# Fitting an antibody to the helices of a Streptomyces helicase-like protein

This site asks a binder to cover small, nonpolar side chains on helices and loops while also accommodating the acidic and polar groups scattered among them. Burying carbon is favorable, but burying a polar group without a partner has a cost. The target is a putative helicase-like protein from Streptomyces, possibly a single domain of it, and the binder is an antibody Fv. Nothing here has been made or assayed: structures and binding effects alike are computed.

Target sequence: MEQSAAVPAGVPGLAKMTAFERGIAALAQYTTREGHAKVPRKHEENLHPAGGGDPVMVRLGVWLSNTKSRRTKLTSEQVTTLAGPGLDWA

Starting design: VH: EVQLLESGGDLIQPGGSLRLSCAASGVTISNYWMSWVRQAPGKGLEWVSIIETGGSTNYADSVKGRFTISRDNSKNTLYLQMHSLRAEDTAVYYCARVMVIGPLDVWGKGTTVTVSS VL: DIVMTQSPSFLSASVGDRVTITCRASQGVSLGNAWYQQKPGKAPKLLIQAGYVLHSGVPSRFSGSGSGTEFTLTISSLQPEDFATYYCQQTLRLPRTFGQGTKVEIK

Backbone model:
């Protein structure tokens, strides 16, 4: 099996993740790969289920934009998790 | 790439005060949450403090009221001001950068604080 | 505070062994989990974030899984450079507590 590009480890429990959790997972993949959190508005990130199956596409750029505009609905811990390098929250 | 370098660790008597510095290069620390983590000799990692990009701070209960985290953006330097030092504060102190999802992706080499009579 | 409990605290293993370290949170932390490797006299280094995402430069023999209250770090085939202490951390709530560590030593 070819390993020249990092093959993402399958996402455990993907089917049971909330939309927020899928957003966090997608953001973790993006930031690890790109080294920053400046996600283009149109960027889409695939999550590959552990054990195979079709990937789940997250519209990460849109998700970040929507999550920022709805930040009053997030718990303080969720806001804390999302606040940080490369995200323009303030 | 990003480098963090702690200094200011010393041998000090109980009740004393000490200020640790963490000089950063390759990064503008005002754009990141920054953290202090300590490790007592032979023990595990202990989260100590965090400063958010907006300036909000939080501390472990064991250091609340005695330690103050701050930064000087013009010097690109993080600080930990420590007062009323106790023997249990003896540790290597690391500064670290907090990535957007919470992990500490860059660590300094640490600076050693020894509190002993 | 959320208590992170690692199991085992100590293990002895041979090169080539499959090693699994478990971390349990006293409250659910969703995907707020990170794993670190620390060698004697060195700063910790990030291995895994968000329960499963491998940090840049970390060998593919390392993997993570879990969410909520239980997380695992697996080394599929232990190498000589993997003898170290491993820490889990929860990254959802403040204070961002660490597990007590798991020391992996040569058998």
């Amino acid at each position: 099996m070819e390993q020249s590009a990092a093959v993402p480890a399958g996402v455990p429990g993907l089917a049971k993740m909330t939309a927020f959790e899928r957003g966090i997972a997608a953001l973790a993949q993006y930031t690890t790969r790109e080294g920053h959190a400046k996600v283009p508005r149109k960027h889409e990130e695939n999550l590959h289920p552990a054990g195979g199956g079709d990937p789940v596409m997250v519209r990460l750029g849109v998700w970040l934009s929507n999550t920022k505009s709805r930040r009053t609905k997030l718990t303080s811990e969720q806001v804390t998790t999302l606040a940080g390098p490369g995200l323009d929250w303030a | 790439e990003v480098q963090l370098l702690e200094s200011g660790g010393d041998l000090i008597q109980p009740g004393g005060s000490l200020r640790l510095s963490c000089a950063a290069s390759g990064v503008t620390i005002s754009n990141y949450w920054m953290s202090w983590v300590r490790q007592a000799p032979g023990k595990g990692l202990e989260w100590v403090s965090i400063i958010e990009t907006g300036g909000s701070t939080n501390y472990a209960d064991s250091v609340k009221g005695r330690f103050t985290i701050s930064r000087d953006n013009s010097k690109n330097t993080l600080y930990l001001q420590m007062h009323s030092l106790r023997a249990e504060d003896t540790a290597v102190y690391y500064c670290a950068r907090v990535m957007v999802i919470g992990p500490l992706d860059v660590w300094g080499k640490g600076t050693t604080v020894t509190v002993s009579s | 505070d959320i208590v992170m409990t690692q199991s085992p605290s100590f293990l002895s293993a041979s090169v080539g062994d499959r090693v699994t370290i478990t971390c349990r949170a006293s409250q659910g932390v969703s995907l707020g989990n990170a794993w670190y490797q620390q060698k004697p006299g060195k700063a910790p280094k990030l291995l895994i974030q968000a329960g499963y995402v491998l940090h840049s430069g970390v060998p593919s023999r390392f993997s993570g899984s879990g969410s909520g209250t239980e997380f695992t770090l697996t080394i599929s085939s232990l190498q000589p450079e993997d003898f170290a202490t491993y820490y889990c951390q929860q990254t959802l709530r403040l204070p961002r507590t660490f597990g007590q560590g798991t020391k992996v030593e040569i058998k």

Numbering runs sequentially along each chain and follows no antibody scheme. Binder residues are marked heavy or light, and unmarked residues belong to the target. Each mutant is built from and compared with the working design, the best one so far.

## The light-chain loops

The first mutant combines light p.Gly32Ala and light p.Leu92Ile. The glycine has no steady target contact, and the leucine, in CDR-L3, rests against Glu77. The pair is expected to give a stronger binder and becomes the working design. The isoleucine keeps the Glu77 contact, while the alanine just reaches Thr81. Its methyl may fill a small gap or steady CDR-L1, though neither mutation can be credited alone.

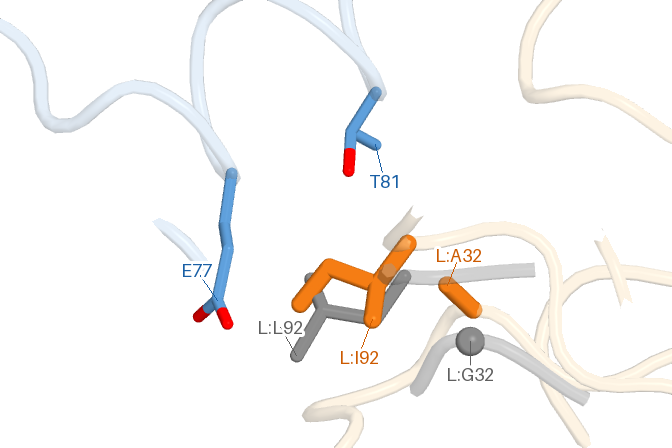
Light p.Leu92Ile and p.Gly32Ala near target Glu77 and Thr81, with old side chains gray, new ones orange and target residues blue. Only one of the repeated predictions is pictured each time, with dashes for its possible hydrogen bonds; the text goes by what most predictions agree on, which may be fewer bonds.

Light p.Leu54Lys replaces a CDR-L2 leucine that only grazes Thr32. Predicted binding is about the same, so the leucine stays. The lysine brushes Ala9 and Thr32, and its charge probably remains in water, where it neither helps nor hurts.

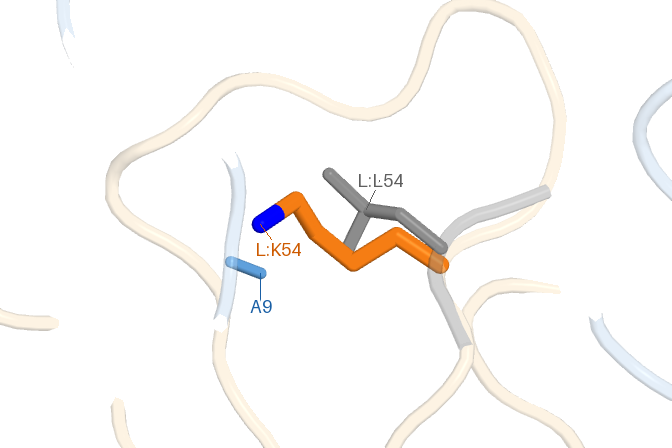
Light p.Leu54Lys with target Ala9.

Also in CDR-L2, light p.Tyr52Leu comes with light p.Ser56Asn. The tyrosine lies against Val11, Pro12, Ala25 and Gln29 and hydrogen-bonds to Gln29, whereas the serine hardly meets Thr32. This mutant is expected to be a weaker binder and is set aside. The leucine holds Val11 and Pro12 and finds Met17, but gives up Ala25 and Gln29. The asparagine bonds to the Thr32 backbone, and elsewhere heavy Tyr32 and heavy Thr53 gain hydrogen bonds while light Ser30 loses one. The new bonds apparently fail to offset the losses, of which the tyrosine's broad coverage may be the most important.

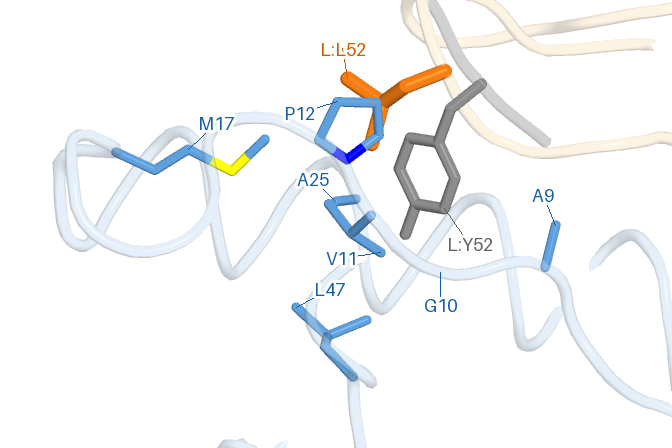
Light p.Tyr52Leu among target Val11, Pro12, Met17 and Ala25.

Light p.Ser30Lys and light p.Ser56Tyr enlarge two serines, the first hydrogen-bonded to Glu21 and the second at the fringe of Thr32. A much weaker binder is expected, and both serines remain. The complex cannot be modelled with confidence, so there are no new contacts to interpret. Lysine beside glutamate might suggest a salt bridge, but either larger side chain could be at fault.

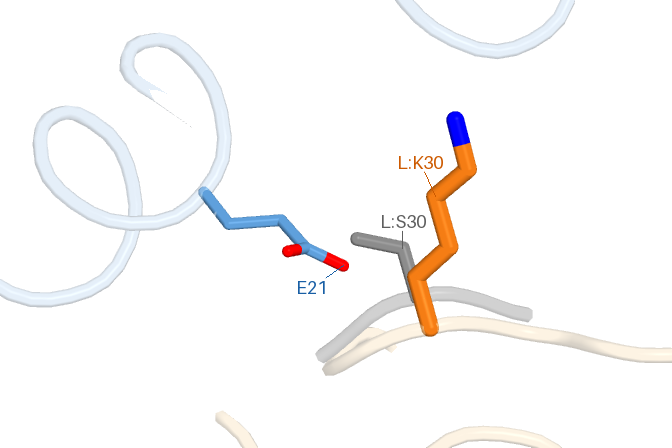
Light p.Ser30Lys with target Glu21.

## The CDR3 loops and the rim of the site

Heavy p.Gly102Asn is paired with light p.Thr91Leu. The CDR-H3 glycine makes no lasting contact, and the CDR-L3 threonine lightly touches Thr80 and Thr81. The result is expected to be a stronger binder, and both mutations carry forward. The asparagine hydrogen-bonds to the backbone of Thr80, Thr81 and Ala83, the leucine stays marginal, and heavy Thr53 gains a bond to Asp88. This stretch of target is the end of a helix, where backbone groups lack their usual partners. An amide that satisfies them is a plausible source of the gain, although the leucine may contribute.

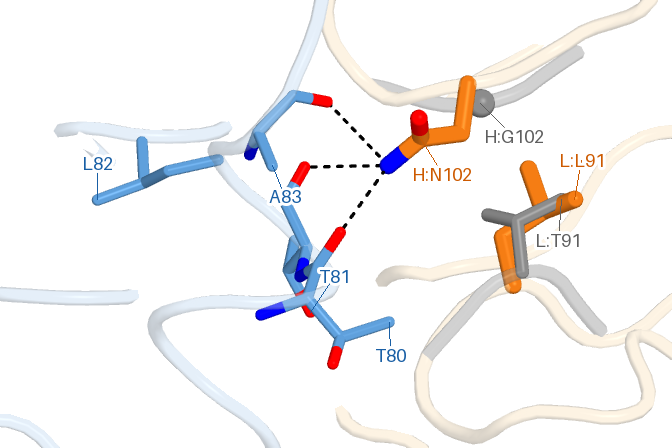
Heavy p.Gly102Asn and light p.Thr91Leu beside target Thr80, Thr81, Leu82 and Ala83.

Light p.Arg96His alters a CDR-L3 arginine that hydrogen-bonds to the Thr80 backbone. Expected binding is weaker, so the arginine is retained. Histidine scarcely touches Thr80 and makes no such bond, probably because it is too short to reach the carbonyl.

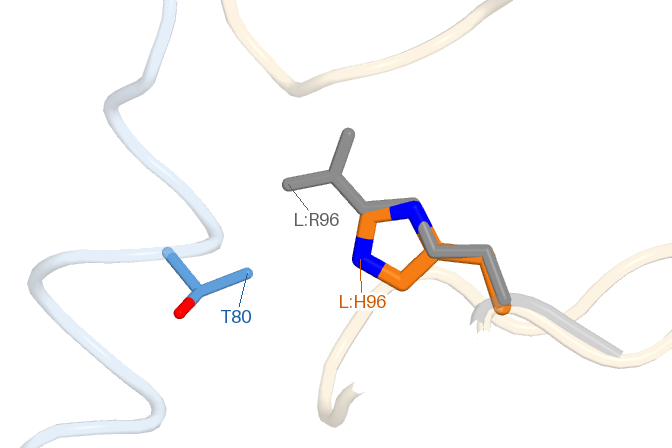
Light p.Arg96His with target Thr80.

In CDR-H2, heavy p.Thr53His changes the residue now bonded to Asp88. The mutant is expected to bind about as well as the working design, which is left unchanged. Histidine preserves the hydrogen bond and also leans on Asp88. Either donor seems adequate, with little gained from the added surface.

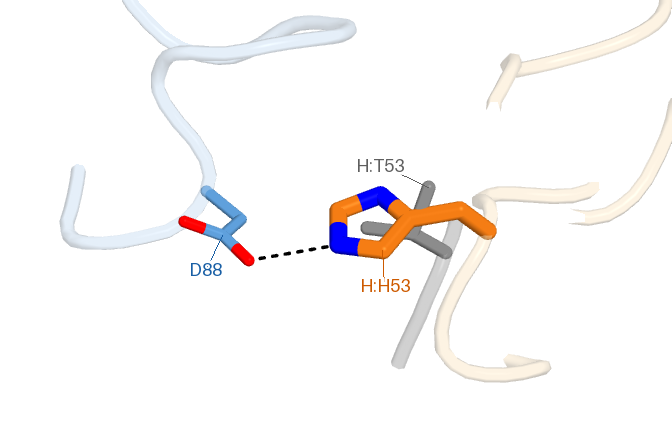
Heavy p.Thr53His with target Asp88.

Light p.Leu54Phe returns to the leucine that skims Thr32. This one is expected to be a far weaker binder and is dropped. Like the earlier lysine, phenylalanine only brushes Ala9 and Thr32, and light Tyr52 even gains a bond to the Ala25 backbone. The contacts do not explain the loss.

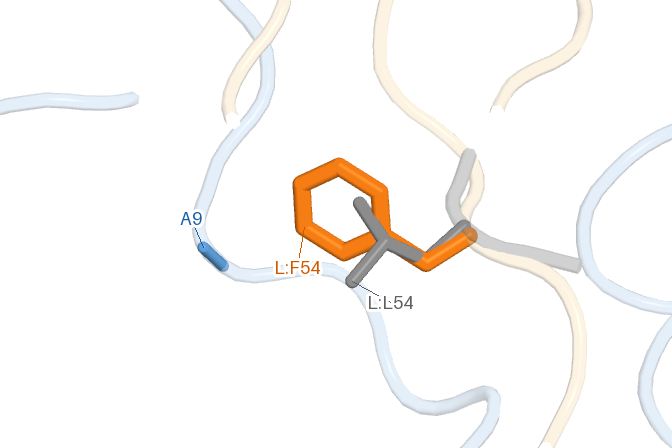
Light p.Leu54Phe with target Ala9.

Heavy p.Asn102Phe puts a ring in place of the amide bonded to the Thr80, Thr81 and Ala83 backbone. Predicted binding falls sharply, and the asparagine stays. Phenylalanine rests on Thr81 but cannot make those bonds, and the link from heavy Thr53 to Asp88 also disappears. As a single mutation, it supports the idea that this position needs a compact polar group.

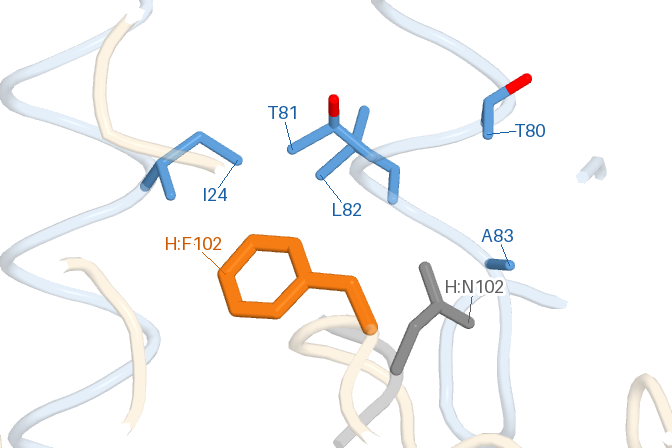
Heavy p.Asn102Phe among target Ile24, Thr80, Thr81, Leu82 and Ala83.

Light p.Ile92Ser shrinks the side chain lying against Glu77. No appreciable change in binding is expected, and the working design keeps isoleucine. Serine has only glancing contact with Glu77, Thr80 and Thr81, while light Ala32 settles onto Thr81. Either that closer fit compensates, or the packing on Glu77 is worth little.

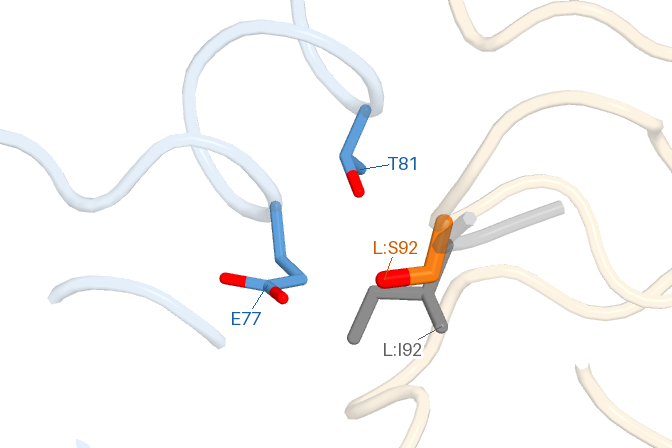
Light p.Ile92Ser near target Glu77 and Thr81.

## The Ile24 helix and its flanks

Heavy p.Tyr32Ile and light p.Leu31Ile change CDR-H1 and CDR-L1 together. The tyrosine sits on Pro85, and the leucine spans Met17, Glu21, Ile24 and Ala25. Together they are expected to yield a stronger binder, which becomes the working design. Heavy Ile32 barely reaches Pro85, and light Ile31 keeps Glu21, Ile24 and Ala25 but lets go of Met17. Contact is lost on both sides, so it does not account for the gain. The β-branched side chains might favor useful loop shapes.

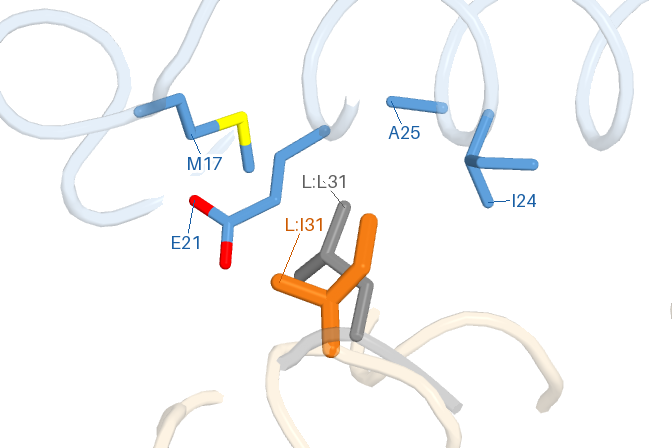
Light p.Leu31Ile among target Met17, Glu21, Ile24 and Ala25.

Next come heavy p.Asn102Leu and light p.Ile31Val. The asparagine at this stage bonds to the Thr80 and Thr81 backbone, and the isoleucine covers Glu21, Ile24 and Ala25. The mutant is expected to be a much weaker binder, and neither mutation is kept. Leucine contacts Thr80, Thr81 and Ala83 without hydrogen bonding, and valine retains only Ile24. Light Arg96 and light Ser56 also lose their bonds to the backbone of Thr80 and Thr32, respectively. Leucine resembles asparagine in size, so missing polarity is a likely cause, though the shorter valine may share the blame.

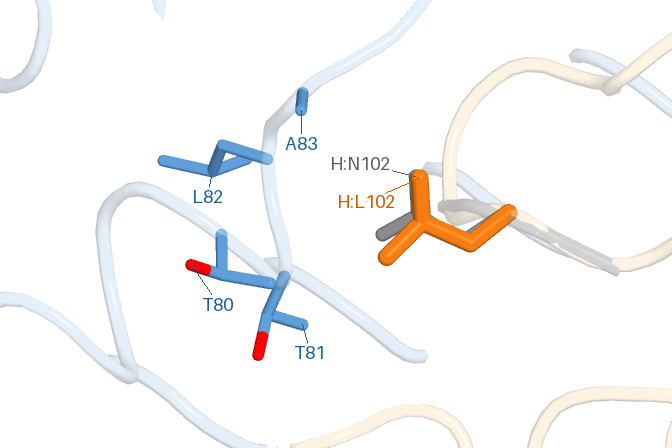
Heavy p.Asn102Leu beside target Thr80, Thr81, Leu82 and Ala83.

Heavy p.Ile101Leu moves a methyl branch on the CDR-H3 residue that nestles against Ile24, Leu27 and Ala28. A stronger binder is expected, and the mutation joins the working design. Leucine keeps those contacts and adds Leu82, although light Ser56 loses its bond to Thr32. Branching farther from the backbone probably fills this nonpolar hollow between helices more completely.

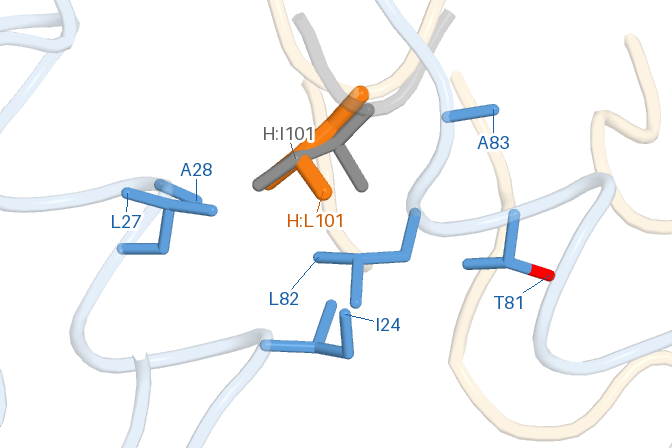
Heavy p.Ile101Leu among target Ile24, Leu27, Ala28 and Leu82.

Light p.Tyr52Asp and light p.Arg96Glu introduce two acids. They replace the ring spanning Val11, Pro12, Ala25 and Gln29 and the arginine bonded to the Thr80 backbone. The expected result is a far weaker binder, so the working design stands. Neither acid holds a steady target contact. CDR-H3 also suffers, with heavy Leu101 losing Leu82 and heavy Asn102 losing its bond to Thr81. Carboxylates are poor partners for nonpolar surface and cannot donate to a backbone carbonyl, so both mutations plausibly hurt.

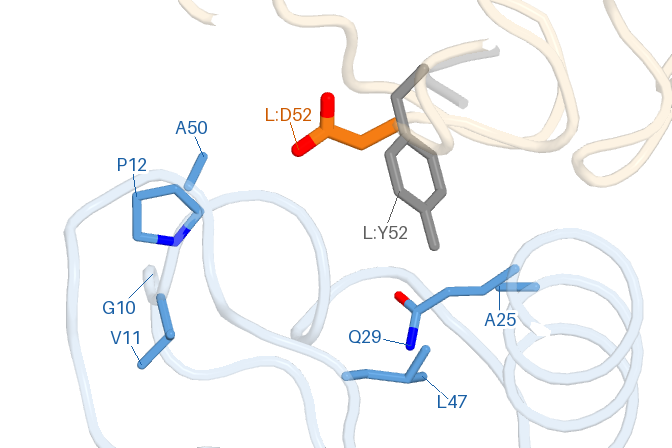
Light p.Tyr52Asp near target Val11, Pro12, Ala25 and Gln29.

Heavy p.Leu101Met unbranches the side chain that meets Ile24, Leu27, Ala28 and Leu82. It is expected to make a weaker binder, and leucine is retained. Methionine misses Leu82, as isoleucine does, and neighboring heavy Val100 trades Leu27 for Leu87. The hollow seems to select for shape as well as hydrophobicity.

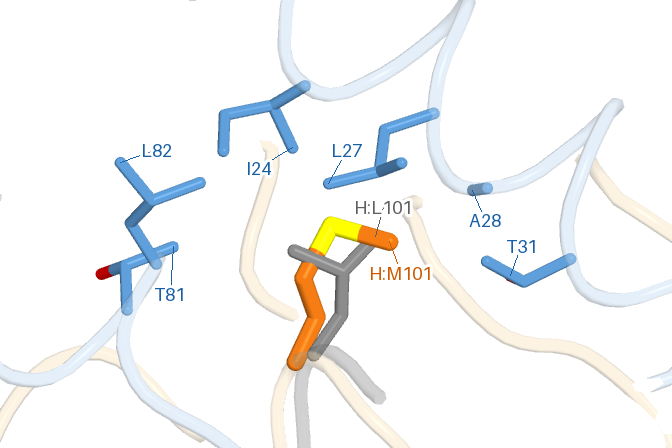
Heavy p.Leu101Met among target Ile24, Leu27, Ala28 and Leu82.

Heavy p.Val98Ile accompanies light p.Tyr52Ile. The CDR-H3 valine grazes Pro85, while the tyrosine still bridges Val11 and Pro12 to Ala25 and Gln29. This mutant is expected to be a weaker binder and is not adopted. Heavy Ile98 sits more firmly on Pro85, but light Ile52 keeps only Val11, and light Arg93 loses packing against Glu77. Every mutant lacking this tyrosine fares worse in the predictions, which points to its ring and hydroxyl, though each also carries a second mutation.

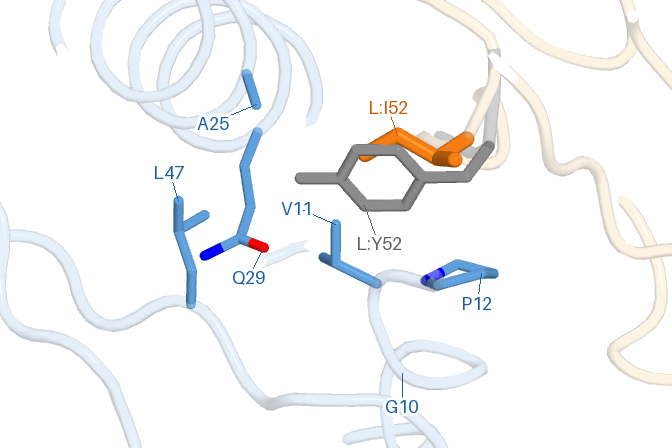
Light p.Tyr52Ile near target Val11, Pro12, Ala25 and Gln29.

## The whole interface

The best design overall carries heavy p.Tyr32Ile, p.Ile101Leu and p.Gly102Asn, with light p.Leu31Ile, p.Gly32Ala, p.Thr91Leu and p.Leu92Ile. It is expected to be a far stronger binder than the starting design, and its interface is modelled with confidence.

Final design: VH: EVQLLESGGDLIQPGGSLRLSCAASGVTISNIWMSWVRQAPGKGLEWVSIIETGGSTNYADSVKGRFTISRDNSKNTLYLQMHSLRAEDTAVYYCARVMVLNPLDVWGKGTTVTVSS VL: DIVMTQSPSFLSASVGDRVTITCRASQGVSIANAWYQQKPGKAPKLLIQAGYVLHSGVPSRFSGSGSGTEFTLTISSLQPEDFATYYCQQLIRLPRTFGQGTKVEIK

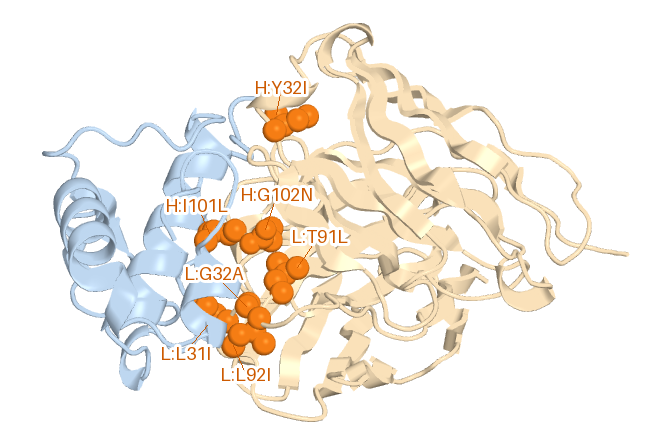
The final complex, with the target pale blue, the binder pale orange and side chains that differ from the start as orange spheres.

The predictions favor a closely fitted aliphatic center. Heavy position 101 does best with leucine, reaching Ile24, Leu27, Ala28 and Leu82, flanked by heavy Val100 on Leu27 and Pro85 and light Ile31 on Ile24 and Ala25. Beside this center, they favor hydrogen-bond donors for the backbone from Thr80 to Ala83: asparagine at heavy 102 and arginine at light 96. Tyrosine appears best suited to light 52, where it covers Val11, Pro12 and Ala25 and bonds to Gln29.

Around the edge, the model pairs light Ser30 with Glu21, light Gln49 with Thr32, light Arg93 with Glu77, and heavy Trp33 and Thr53 with Asp88. There is some latitude here, since heavy 53 accepts histidine, light 92 serine and light 54 lysine. The predictions disfavor nonpolar replacements at heavy 102, methionine at heavy 101, histidine at light 96 and phenylalanine at light 54. They also argue against acids at light 52 and 96 together, and against enlarging light 30 and 56 together.